Q: The target is a NUDIX hydrolase from Alphaproteobacteria: MTVPSNPAQPAERRQVAALPWRRGPEGIEILLVTSRETRRWVTPKGGRMAGRTDAESAAQEALEEAGIEGVIGETPVGAFRYLKVLKRRAPRWCVVALHALEVRIEHETWREQAERERAWVSREEAVRRVDEPDLKILIAAFEG

The starting nanobody, numbered sequentially along its chain, is: EVQLVESGGGLVQAGGSLRLSCVASGIIIRNRVMAWYRQPPGNERDWVATIYRRRTNYADSVKGRFTVSRDNAKNTLYLQMNSLEPEDTATYYCWDGEAEIWGQGTLVTVSS

Here is the predicted structure of the unmutated complex.
């Protein structure tokens, strides 16, 4: 039986994210952070910032959410979408452009430190921890 | 093939309670964004409740009266509806956000 289509928002919310990575002794490692409300493992992400490119916005989100800086790729490695859960409204699709960030600096204190955990994990473990199918594909394919 | 099958609808008097079930097949519902919607007669489909991991969220019109939950072992989503009123009359649909699929719906009629 066919039902009416999903009441998704007419204009999907656009976001940017950093995929923070480093070369560890056993291969590529990915840095993940927990989301504030659901405590799920995610890449640092947020809205596009006025006066910044998407890559600059993604780098800024990584600094604020994960306390990291490095070399950010200008061209996204891809995009993924996720359902944002809202307190008093239906969930909404967000489309997130993912920019690789080669991490050079990890700060000991940062803006959202009290609200988020961060963890370096293997690429395979990062695939297991994130929820979004498209993000799993992007991480699994990432080679640095 | 992914399917969602709702059950538990029926006729109930105002003030009563009813529990809806949504059995999923073809997917494992653990850790997925799932929701209940309802379509009152002659109206558009309205959001009722969302569950994701341990978080639940409700439309203001049902908060405090309805509870969404899931049993991962049975791969089943539930909607417990208490203190039902005639304006709760609707076809209730289970929705899986990631697959973007709906169940067939189960009719709830609340009589005064």

A: Every structure and binding outcome here is computed, not measured.

Q: Is it true that the binder mutations V33→Y and Y52→E would leave predicted binding unaffected?

A: No, it drops sharply, and no reliable pose emerges. V33 in CDR1 sits against target L83, V85 and P91, where tyrosine may be too bulky. Y52 in CDR2 hydrogen-bonds to target R40 and D131, and the latter could repel glutamate. Either mutation could be responsible.

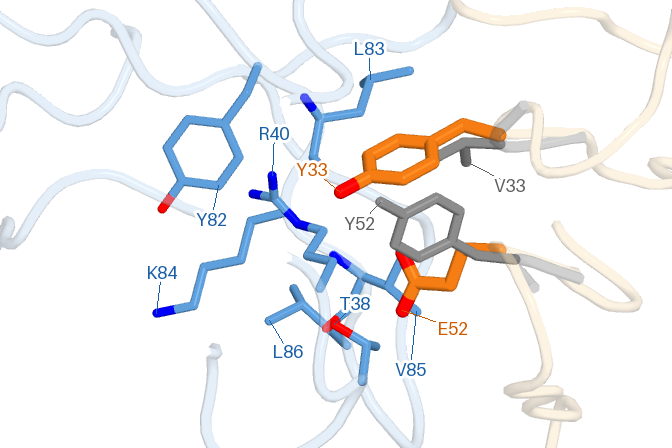
V33→Y and Y52→E overlaid on the earlier pose near target R40, L83 and V85, with old side chains gray, new ones orange and target residues blue. Dashes in these pictures mark polar contacts in a single prediction; the description keeps to bonds found in a majority of the models.

Q: Which direction does predicted binding move with N57→Y and E98→L?

A: Steeply downward. N57 in CDR2 rests on target K87, while E98 in CDR3 grazes target L83, W93 and P133. The variant has no dependable pose, leaving the cause unclear.

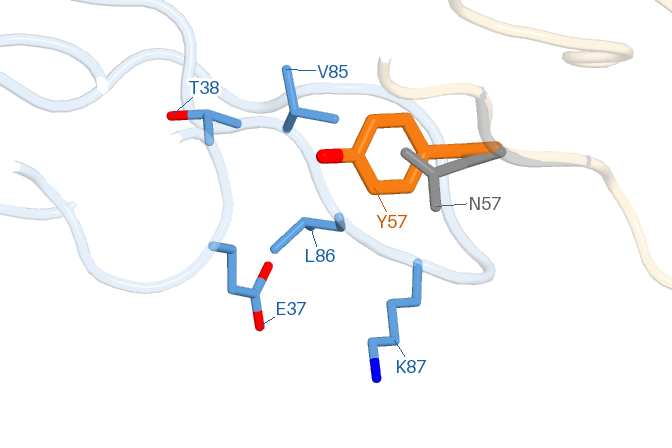
N57→Y overlaid on the earlier pose near target L86 and K87.

Q: Do W95→L and G97→T reduce predicted binding?

A: Yes, greatly, with no trustworthy pose. In CDR3, W95 lies against target N6, L83 and P91, a surface leucine may cover poorly. G97 skims target L83 and W93, perhaps leaving little room for threonine.

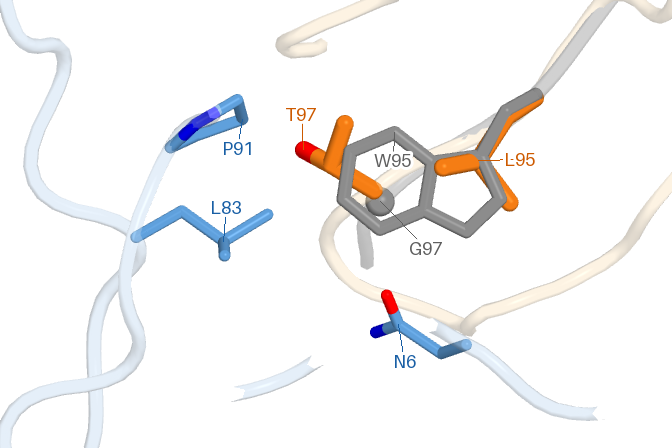
W95→L and G97→T overlaid on the earlier pose near target N6, L83 and P91.

Q: Would Y52→K and R53→Y leave modelled binding unaffected?

A: Yes, essentially. K52 keeps only the contact with target V85, and Y53 gives up a salt bridge to target D131 for glancing contact with T38 and R40. A new salt bridge from binder D60 to target R88 may compensate. The starting design remains the best design so far.

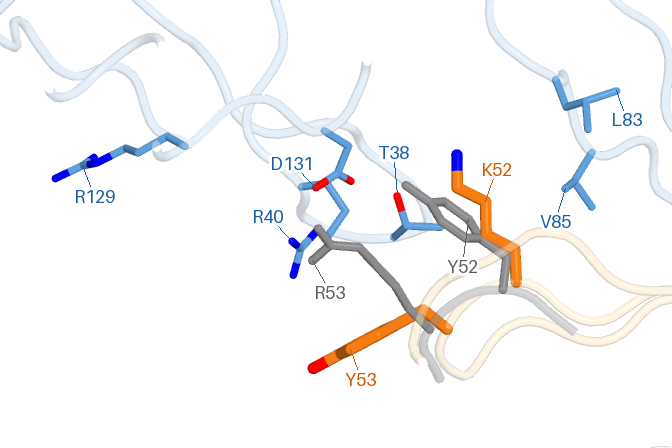
Y52→K and R53→Y near target T38, R40, V85 and D131.

Q: Which way does predicted binding go with Y52→A and G97→I?

A: Far downward, without a reliable pose. Alanine cannot reproduce the tyrosine's hydrogen bonds or its reach to target V85, and isoleucine may crowd target L83 and W93. Their effects cannot be separated.

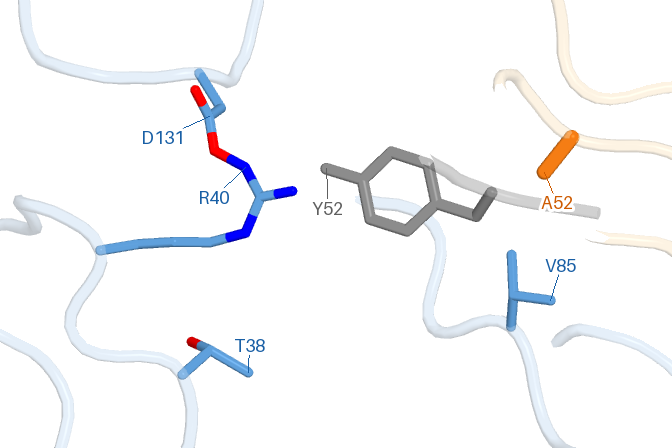
Y52→A near target T38, R40, V85 and D131.

Q: Do G97→N and E98→Y reduce computed binding?

A: Yes, severely, and the pose is again uncertain. Both enlarge residues that only brush target L83 and W93. Crowding or lost glycine flexibility could explain it.

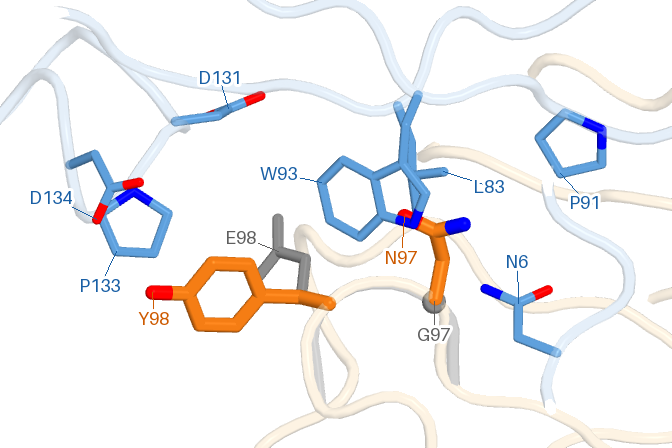
G97→N and E98→Y overlaid on the earlier pose near target L83, W93 and P133.

Q: Is it true that Y58→H and E98→Y would leave predicted binding unaffected?

A: No, it rises, making this the best design so far. Y98 settles against target Y82, L83, W93 and P133 and hydrogen-bonds to the L83 backbone. An aromatic ring plausibly suits this largely nonpolar patch better than glutamate. H58 in CDR2 still grazes target K87 but leaves R88. Binder Y52 gains packing against target D131, and binder D60 pairs with R88. Neither mutation is isolated, but Y98's presence here casts suspicion on G97→N in the previous step.

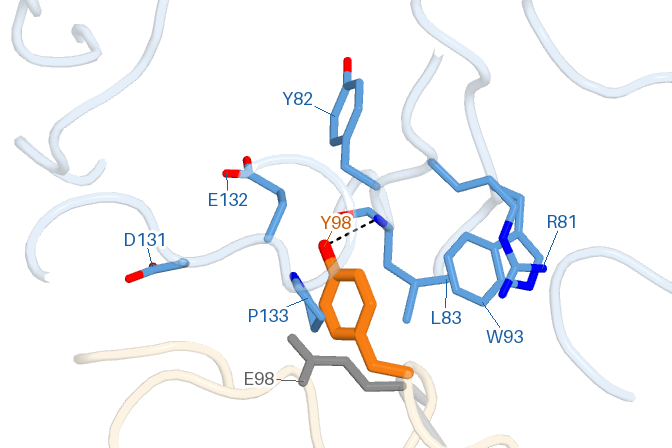
E98→Y near target Y82, L83, W93 and P133.

Q: Which direction does predicted binding move with M34→I and R55→L?

A: Upward, and both are carried forward. In CDR2, L55 trades arginine's salt bridge with target E37 for packing on T38, whose methyl group suits leucine. Binder N57 gains a hydrogen bond to the target L86 backbone. Position 34 in CDR1 has no steady target contact with either residue, so any contribution is probably indirect.

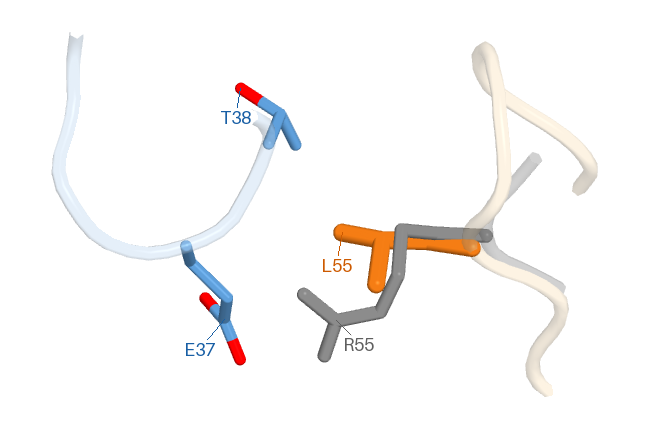
R55→L near target E37 and T38.

Q: Do R54→S and Y98→L reduce modelled binding?

A: Yes, so the best design so far stays. L98 keeps target W93 and P133 but loses Y82, L83, E132 and the backbone hydrogen bond, suggesting that being nonpolar is not enough. In CDR2, S54 loses arginine's contact with target R39 and only brushes E37, which may also matter.

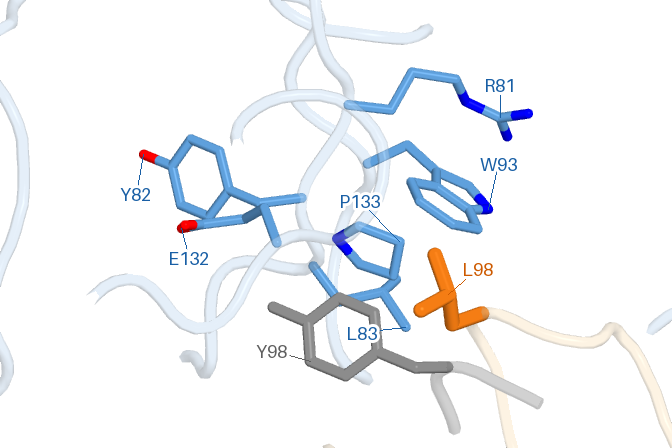
Y98→L near target Y82, L83, W93 and P133.

Q: Would Y52→G and R54→K leave predicted binding unaffected?

A: No, it falls a long way. G52 loses the hydrogen bonds to target R40 and D131 and scarcely reaches V85, while K54 moves from target R39 to T38. Binder V33 and W95 also lose target P91. Since the earlier lysine variant held up, position 52 may need a long side chain that covers V85 and is not acidic.

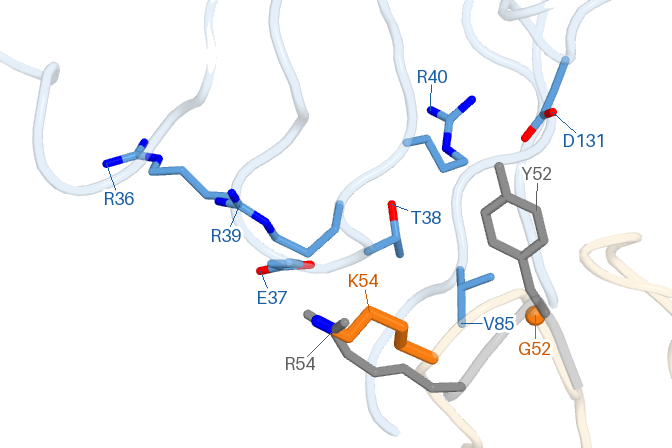
Y52→G and R54→K near target T38, R39, R40, V85 and D131.

Q: Which way does computed binding go with L55→R and H58→Y?

A: Downward, so neither reversal is kept. R55 regains the salt bridge to target E37 and touches T38, and Y58 grazes target K87 and R88. However, binder N57 loses its bond to the target L86 backbone. That bond arrived with leucine and leaves with it, so it may be worth more than the salt bridge.

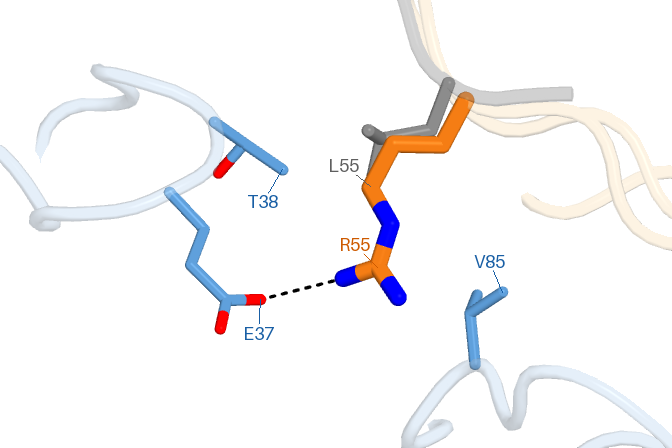
L55→R near target E37, T38 and V85.

Q: Do N31→Y and R32→T reduce predicted binding?

A: No, they increase it, giving a new best design so far. The contacts do not explain why. In CDR1, Y31 only skims target D131, as asparagine did, and T32 loses arginine's faint contact with target P133. Binder R53 also stops packing on target R40, and binder W95 on P91.

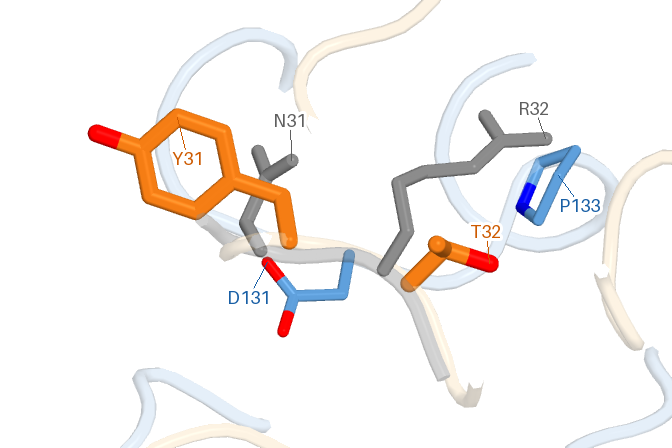
N31→Y and R32→T near target D131 and P133.

Q: Is it true that L55→G and N57→I would leave modelled binding unaffected?

A: No, it drops steeply. G55 loses target T38. I57 still touches target K87, but its side chain cannot hydrogen-bond to the L86 backbone. Binder T50 loses target V85 and binder Y52 loses R40, suggesting that CDR2 loosens, although binder W95 regains P91.

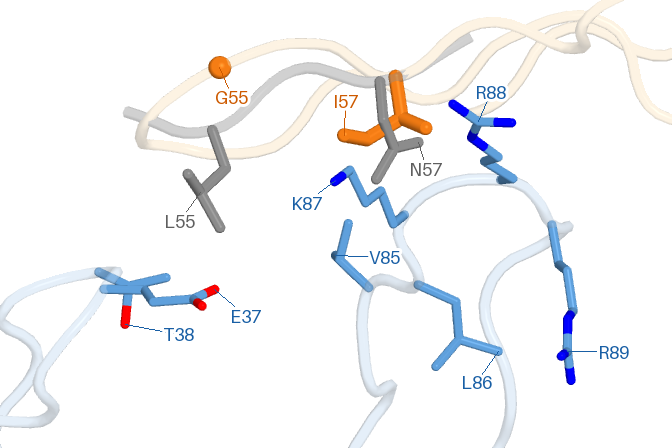
L55→G and N57→I near target T38, L86 and K87.

Q: Which direction does predicted binding move with G97→L and Y98→T?

A: Sharply downward, with no dependable pose. Threonine is probably too short to span the tyrosine's patch from target Y82 to P133, and leucine adds bulk beside target L83 and W93.

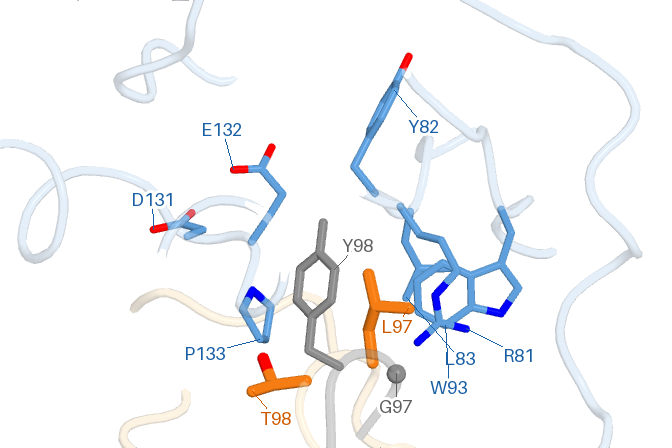
G97→L and Y98→T overlaid on the earlier pose near target Y82, L83, W93 and P133.

Q: Do R53→P and G97→Y reduce predicted binding?

A: Yes, greatly. P53 touches target D131 but cannot form arginine's salt bridge. Y97 presses against target A8, L83, P91 and W93, and the pose shifts. New contacts appear, including a salt bridge from binder R54 to D131, but binder V33 and T50 lose target V85. The added ring may displace the binder.

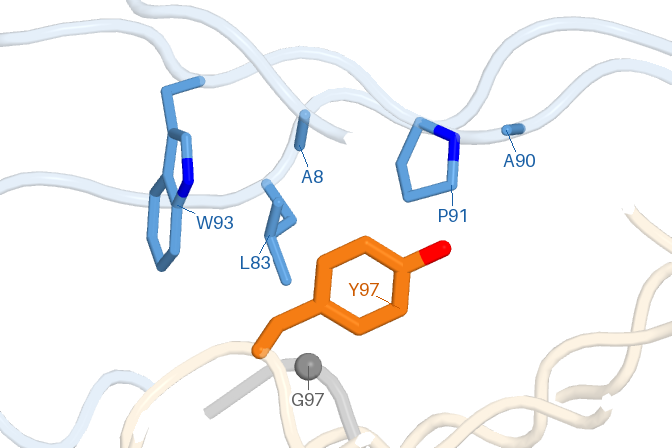
G97→Y near target A8, L83, P91 and W93.

Q: Which design is best overall?

A: The one carrying N31→Y, R32→T, M34→I, R55→L, Y58→H and E98→Y. It has a confidently modelled interface and is predicted to bind far better than the start: EVQLVESGGGLVQAGGSLRLSCVASGIIIRYTVIAWYRQPPGNERDWVATIYRRLTNHADSVKGRFTVSRDNAKNTLYLQMNSLEPEDTATYYCWDGYAEIWGQGTLVTVSS

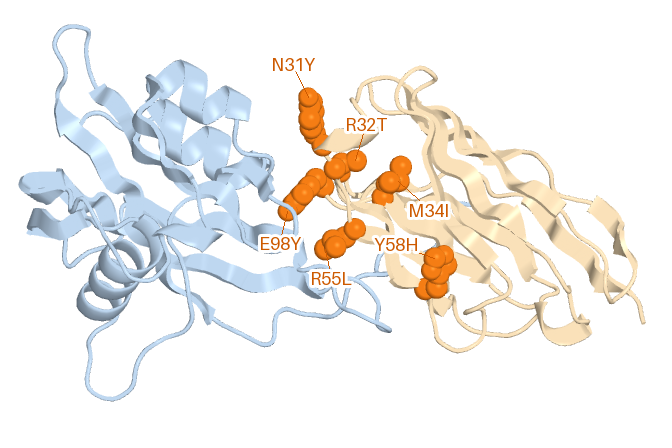
The final complex, with the target pale blue, the binder pale orange and side chains that differ from the start as orange spheres.

Q: What does this target want from a binder?

A: The predictions favor nonpolar cover for target L83, V85 and P91, supplied by the binder's compact V33, helped by T50 and W95. They favor tyrosine at binder position 98, spanning target Y82, W93 and P133 and hydrogen-bonding to the L83 backbone.

In CDR2, they favor Y52 bonding to target R40 and D131 and R53 pairing with D131, although a lysine and tyrosine pair is tolerated. Leucine at 55 suits target T38, and asparagine at 57 suits the L86 backbone. Around this core, binder W47 lies along target R88 to A90, while binder D60 and E100 pair with target R88 and R81.

The predictions argue against replacing binder G97, since every such variant fares far worse, and against tiny or acidic residues at 52 or losing N57. Extra contacts or a restored salt bridge need not help if neighboring contacts give way. Because the mutations come in pairs, these preferences for individual positions remain inferences.